A tryptophan flanked by a glutamate and an arginine marks one end of the binding site on the target, a DUF5063 domain-containing protein from Streptomyces. From there the site runs across a largely nonpolar helical surface with acidic residues along its margins. The binder is a helical miniprotein of 94 residues. Every structure and outcome here is predicted by computer; none comes from an experiment.

Target sequence: MSDFEENARRSVIVHLHHAYLHLVAVCANLPVPISLPEDFEPRETVAVLERVAEISDDQPMPEDQQADLFTGAIMILAATDLVAAMNARFVEWRPMAAMATLEVALDALHDLMEWQAEND

Starting binder: MKKKTEIERQIRRLQNILRQLEELATNKHYRAIIKFIKRRLDKATDADDIKYVVALALAFLHILGFDDDDPIVQELLDIFEELDDDDDDDDDDD

Each variant is made from the incumbent, the best design so far, and compared with it. Replacements are always in the binder.

## Variant 1

With I33F, L56I and D84E, computed binding goes down. On binder helix 2, I33 lies against target F70, I74 and M75; phenylalanine keeps M75 but trades the others for T71. On helix 3, the branched isoleucine at 56 loses target T101. On helix 4, E84 remains a negative charge beside target E92. Poorer nonpolar fit is a plausible cause.

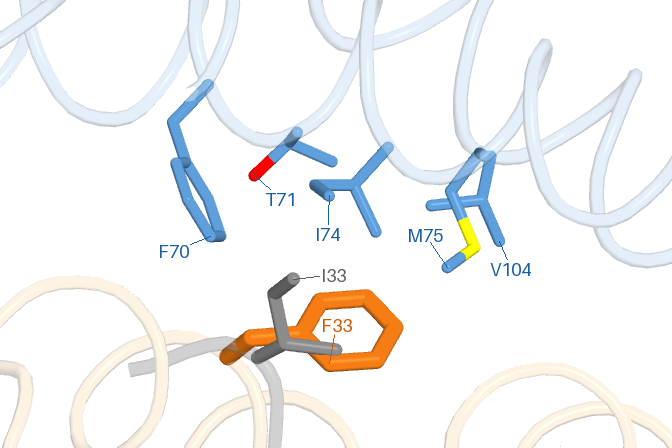
I33F beside target F70, T71, I74 and M75, with the old side chain gray, the new one orange and target residues blue. The close-ups each come from a single predicted structure, whose polar contacts are dashed; the text follows the consensus of the predictions, so the two can differ.

## Variant 2

A59Q and I63L send computed binding sharply down. In the incumbent's helix 3, A59 sits just short of target A78, L82, A97 and T101, while I63 rests on target I74 and A78. The variant cannot be placed reliably on the target. Glutamine may be too large and polar for the space at 59, although the leucine could also contribute.

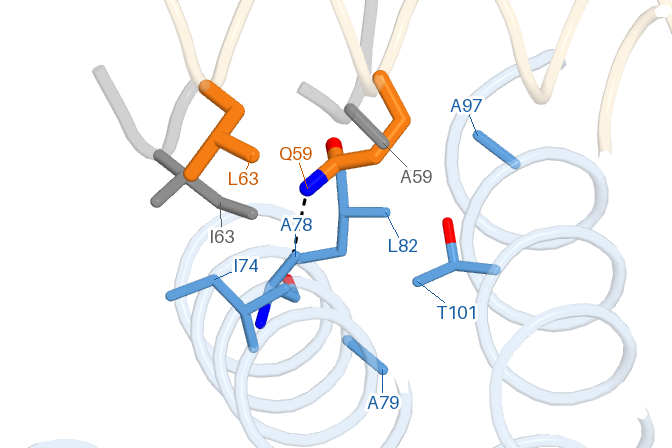
A59Q and I63L with target I74, A78, L82, A97 and T101.

## Variant 3

Computed binding goes down with I33V, D68E and L77K. The smaller valine exchanges target I74 and M75 for T71. In a binder loop, E68 loses the salt bridge that aspartate makes to target R94, despite having the same charge. Lysine at binder position 77 gives up leucine's contact with target W93. Any of these losses could matter.

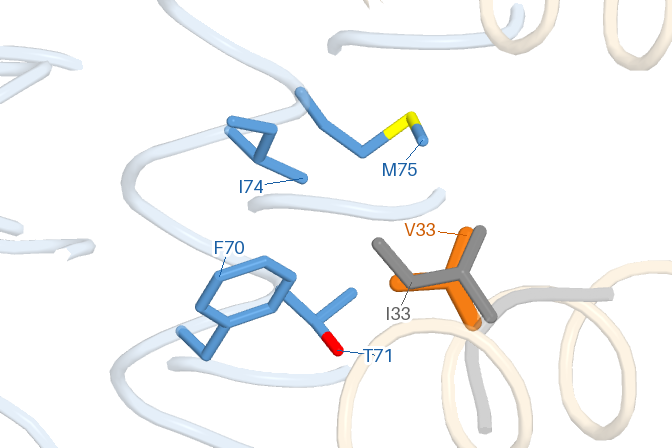
I33V with target F70, T71, I74 and M75.

## Variant 4

H62Q and D84K take computed binding sharply up. D84 places a negative charge near target E92, and lysine turns that repulsion into a salt bridge. Glutamine at 62 keeps histidine's contact with target L82 but leaves D81. The charge reversal is the likelier explanation, though it is not tested alone. Both replacements pass into the new incumbent.

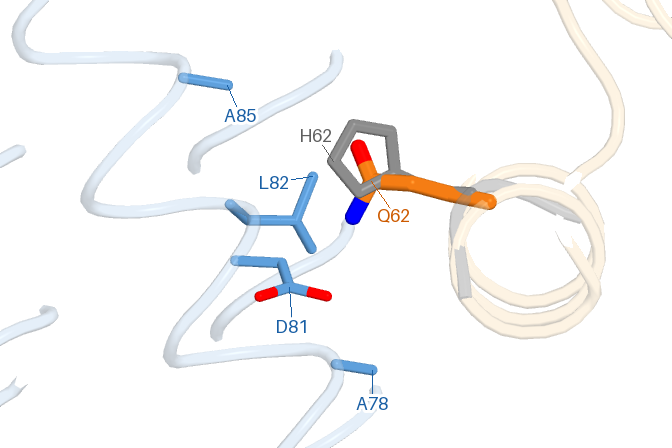
H62Q with target A78, D81, L82 and A85.

## Variant 5

After Y52E, L56I and Q62E, computed binding drops steeply. Binder Y52 covers target A100 and hydrogen-bonds to E103; glutamate instead confronts E103 with a like charge. I56 loses target V104, and binder L77 comes away from target W93. E62 gains a salt bridge to target R94 in place of the L82 contact, which apparently cannot offset the rest.

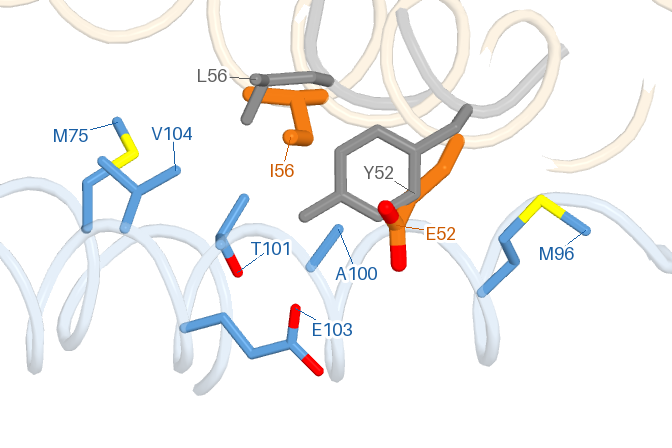
L56I and Y52E with target M96, A100, T101, E103 and V104.

## Variant 6

The pair A55M and L56M brings computed binding far down. M55 meets the same target residues as alanine, M96 and A97, so its bulk finds no new partner. L56 spans target A100, T101 and V104, whereas methionine retains only V104. Binder H29 also leaves target Q66 and A67, suggesting that the longer side chains shift how the binder sits.

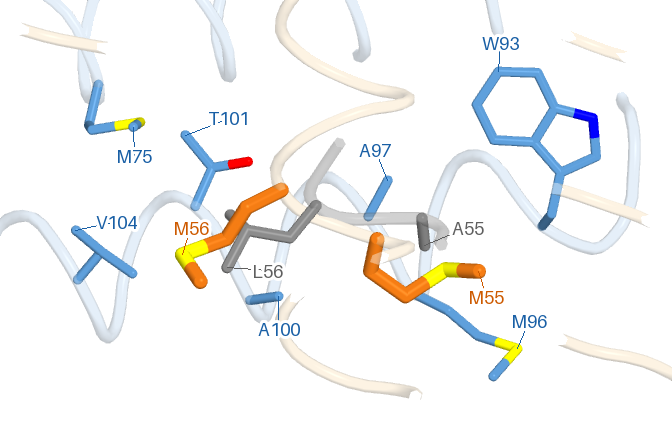
A55M and L56M with target M96, A97, A100, T101 and V104.

## Variant 7

K28I, A55L and Q62W together lower computed binding. The larger side chains reach further: L55 adds target W93, and W62 adds target A85 and R94. However, I28 cannot keep lysine's salt bridge to target E63, binder R40 loses its bridge to target E103, and binder F80 leaves W93. Added bulk seems to win local contacts at the expense of others.

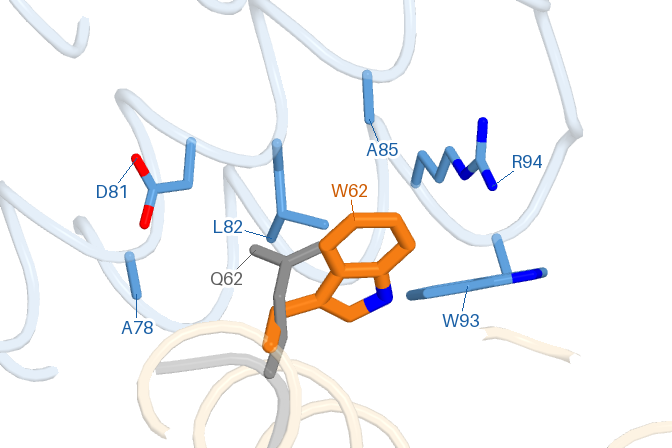
Q62W with target L82, A85, W93 and R94.

## Variant 8

With R40L, Y52I and L58V, computed binding falls a long way. Binder R40 and Y52 both engage target E103, by a salt bridge and a hydrogen bond respectively, and their nonpolar replacements can do neither. I52 also moves from target A100 to M96. Since V58 still touches target W93, leaving E103 without these partners is the more evident cost.

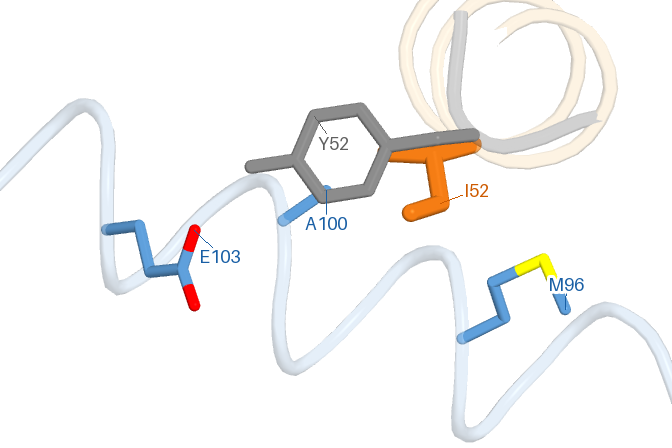
Y52I with target M96, A100 and E103.

## Variant 9

Y52A and L58I move computed binding down. Alanine scarcely reaches target A100 and has no hydroxyl for E103, while I58 preserves the contact with target W93. Binder Q62 also slips off target L82. The missing tyrosine probably matters, because its ring and hydroxyl suit a spot where nonpolar surface meets an acid.

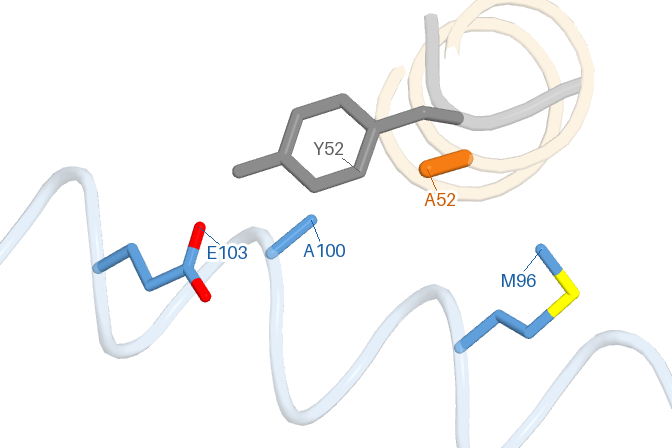
Y52A with target M96, A100 and E103.

## Variant 10

When H29F joins L56M, computed binding goes down markedly. Phenylalanine lies against the same target residues as histidine, D57, Q66, A67 and F70, but cannot hydrogen-bond to D57. M56 holds target A100 and loses T101 and V104. Methionine again covers less of this patch than leucine, though its effect cannot be separated from the lost hydrogen bond.

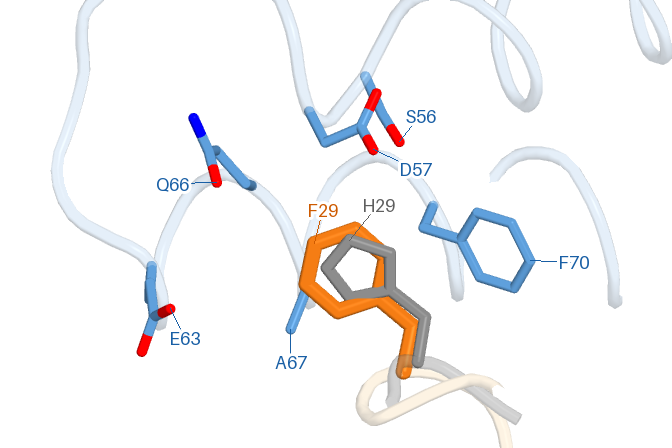
H29F with target D57, Q66, A67 and F70.

## Variant 11

Y30L, R40M and L56A produce a large fall in computed binding. L30 loses the aromatic contact with target F70, and M40 lacks the charge to pair with target E103. A56 only grazes target A100, no longer reaching T101 or V104. Binder K28 finds polar partners in target D57 and Q66, but these seem poor compensation.

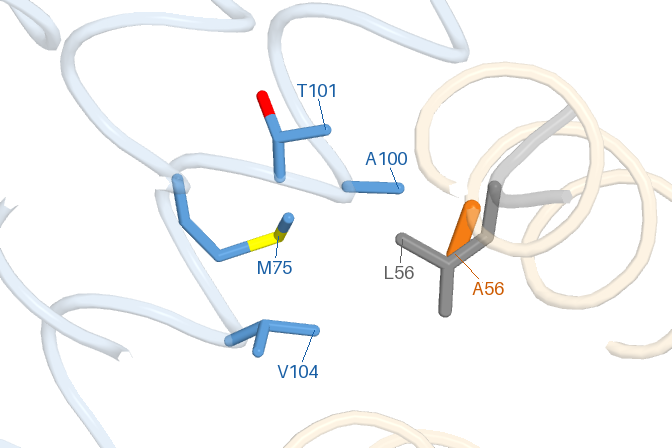
L56A with target M75, A100, T101 and V104.

## Variant 12

With R40T and Y52N, computed binding declines. Both new side chains are polar, yet neither engages target E103 as arginine and tyrosine do, and N52 only skims target M96 and A100. Polarity without sufficient length appears to be of little use here.

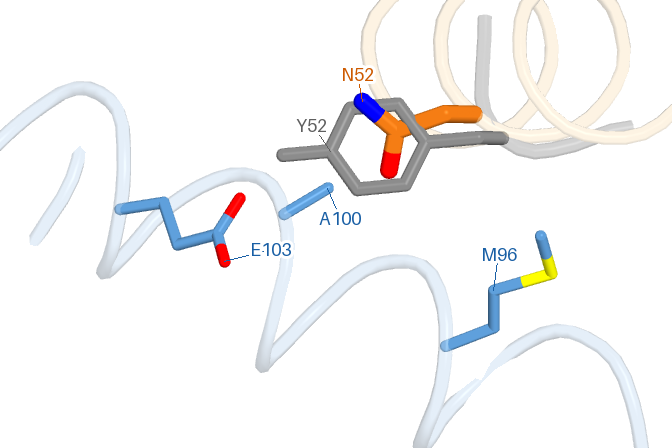
Y52N with target M96, A100 and E103.

## Variant 13

K51I, A59G and F80W raise computed binding. Tryptophan keeps phenylalanine's contacts with target W93 and M96, and its broader ring extends to E92. Positions 51 and 59 make only glancing contact before and after. Elsewhere, binder F60 meets target M75 and binder D68 pairs with target R94. The larger ring may help, and glycine may let helix 3 settle closer. All three replacements are carried forward.

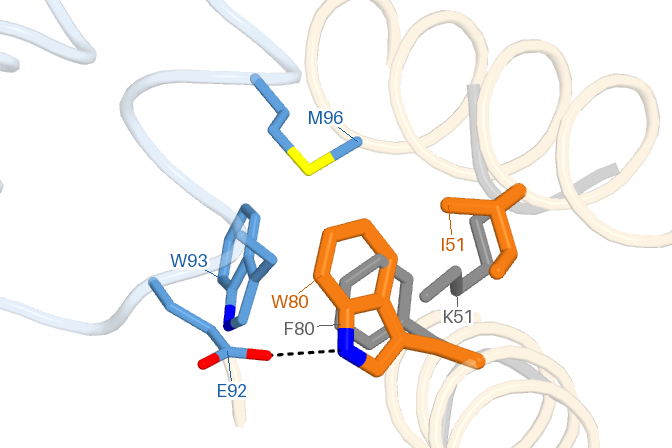
F80W and K51I with target E92, W93 and M96.

## Variant 14

R40K and I63E leave computed binding essentially level, so the incumbent stays. K40 loses the salt bridge to target E103. Glutamate at 63 still lies along target L77 and A78, but leaves I74 and approaches the like charge of D81. Binder I51 gains contact with target M96. These mostly unfavorable changes do not readily explain the unchanged result.

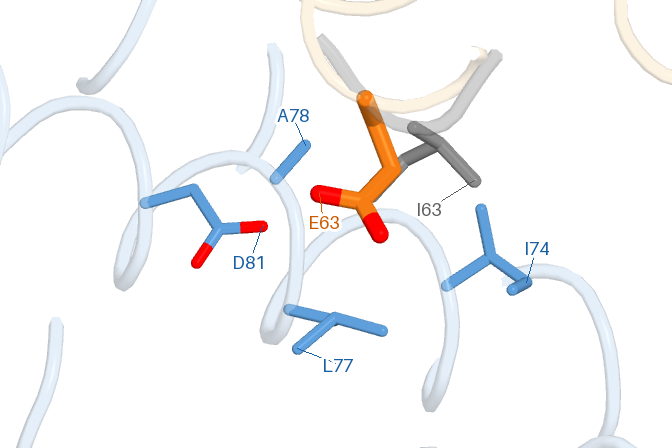
I63E with target I74, L77, A78 and D81.

## Variant 15

On making K28Y, G59Y and F60T, computed binding goes far down, and no dependable bound structure emerges. In the incumbent, K28 pairs with target E63, F60 rests on target M75, and G59 faces target A78, L82, A97 and T101. Tyrosine at 59 may crowd this space, as proposed for glutamine, but the lost charge and ring are also candidates.

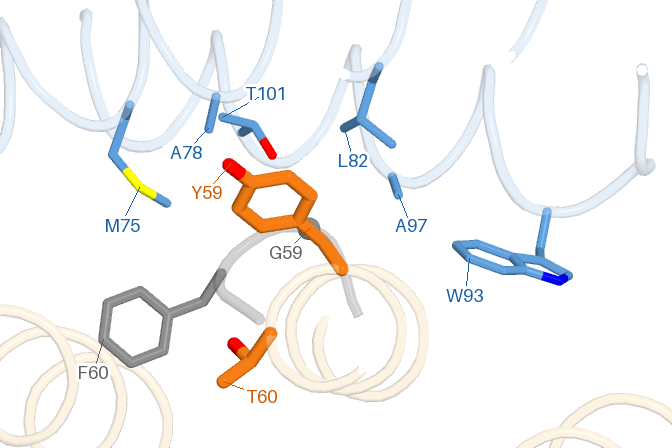
G59Y and F60T with target M75, A78, L82, A97 and T101.

## Variant 16

H29I, A55L and K84L drive computed binding steeply down. The binder's placement becomes uncertain, so only the old contacts offer guidance. Isoleucine cannot supply the hydrogen bond from H29 to target D57, nor leucine the salt bridge from K84 to target E92. L55 also adds bulk where alanine already meets target M96 and A97.

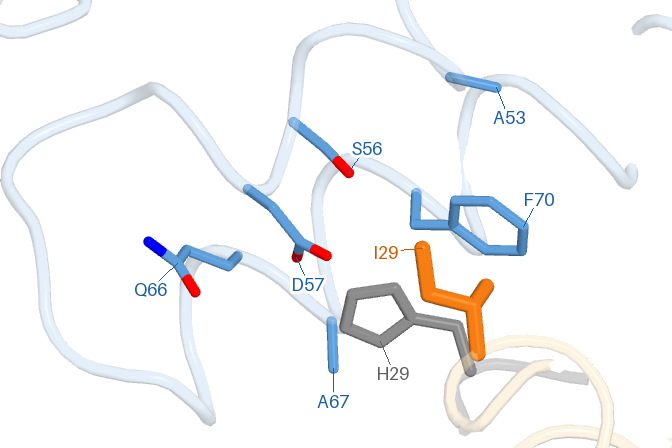
H29I, overlaid on the incumbent's pose, with target D57, Q66, A67 and F70.

## Variant 17

With G59A and K84R, computed binding goes down. Local contacts hardly change: A59 brushes the same target residues as glycine, and R84 keeps the salt bridge to target E92. Binder F60, however, loses target M75, a contact that arrived along with glycine. The restored methyl may hold helix 3 slightly away, although arginine's role is unresolved.

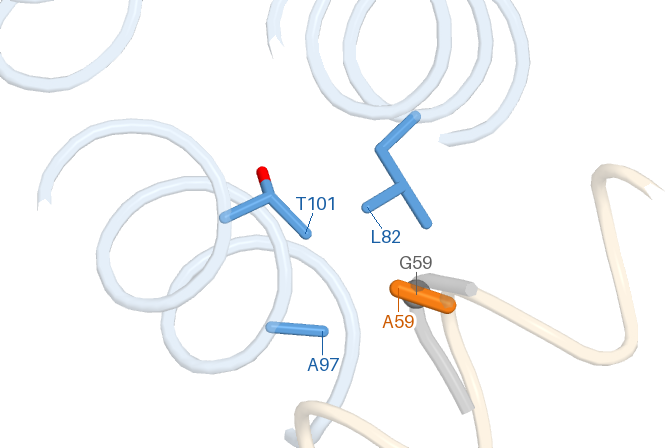
G59A with target L82, A97 and T101.

## Variant 18

H29R and I63R bring computed binding up. Where histidine hydrogen-bonds to target D57, R29 forms salt bridges with target D57 and E63 and a hydrogen bond to Q66, while staying against A67 and F70. R63 keeps target L77 and A78 and reaches the acids E50 and D81. It leaves target I74, which binder I33 and F60 now cover. Arginine plausibly suits both positions because its long stem crosses nonpolar surface to deliver a positive charge. Both replacements are kept.

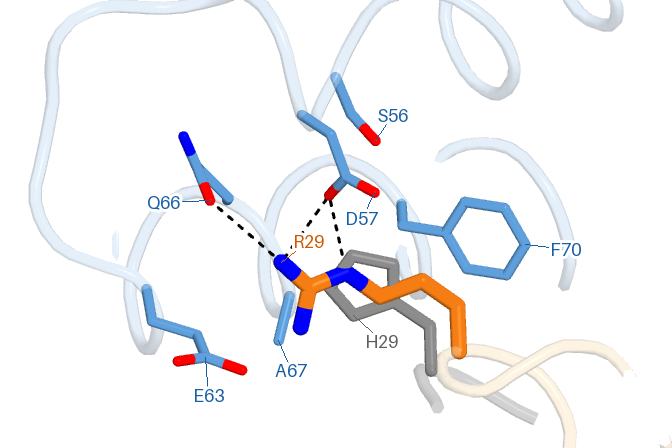
H29R with target D57, E63, Q66, A67 and F70.

## The resulting design

Variant 18 is the best overall, with computed binding far above that of the starting binder. It carries H29R, K51I, A59G, H62Q, I63R, F80W and D84K, and its interface is predicted with confidence.

Final binder: MKKKTEIERQIRRLQNILRQLEELATNKRYRAIIKFIKRRLDKATDADDIIYVVALALGFLQRLGFDDDDPIVQELLDIWEELKDDDDDDDDDD

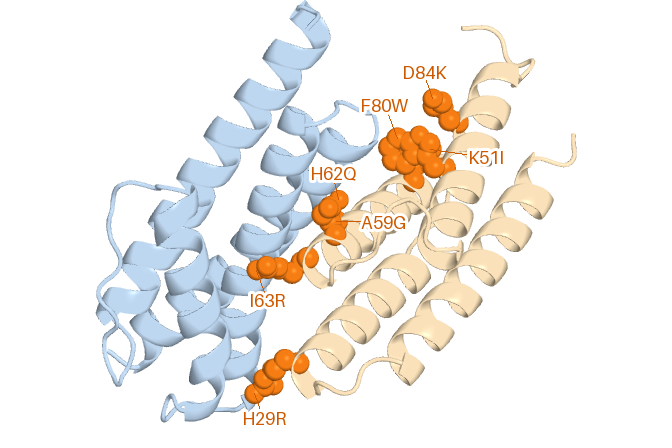
The final complex, with the target pale blue, the binder pale orange and side chains that differ from the start as orange spheres.

## What this target wants

The predictions favor a closely fitted nonpolar center. Binder Y30, I33 and F60 cover the target patch around F70, I74 and M75, while binder L58, L77 and W80 gather around target W93. Leucine is preferred at 56, against target A100, T101 and V104, with small residues nearby: alanine at 55 and glycine at 59.

Around this center, the predictions favor long, positively charged side chains facing the target's acids: binder R29 at D57 and E63, binder R63 at E50 and D81, and binder K84 at E92. Target E103 is served by binder Y52 and R40, although one variant loses the R40 bridge without a net penalty.

Computed binding is lower in variants that enlarge 55 or 59, replace L56 or Y52, or put nonpolar side chains at 29 or 84. Because replacements always come in groups, these preferences are inferences from recurring patterns and contacts.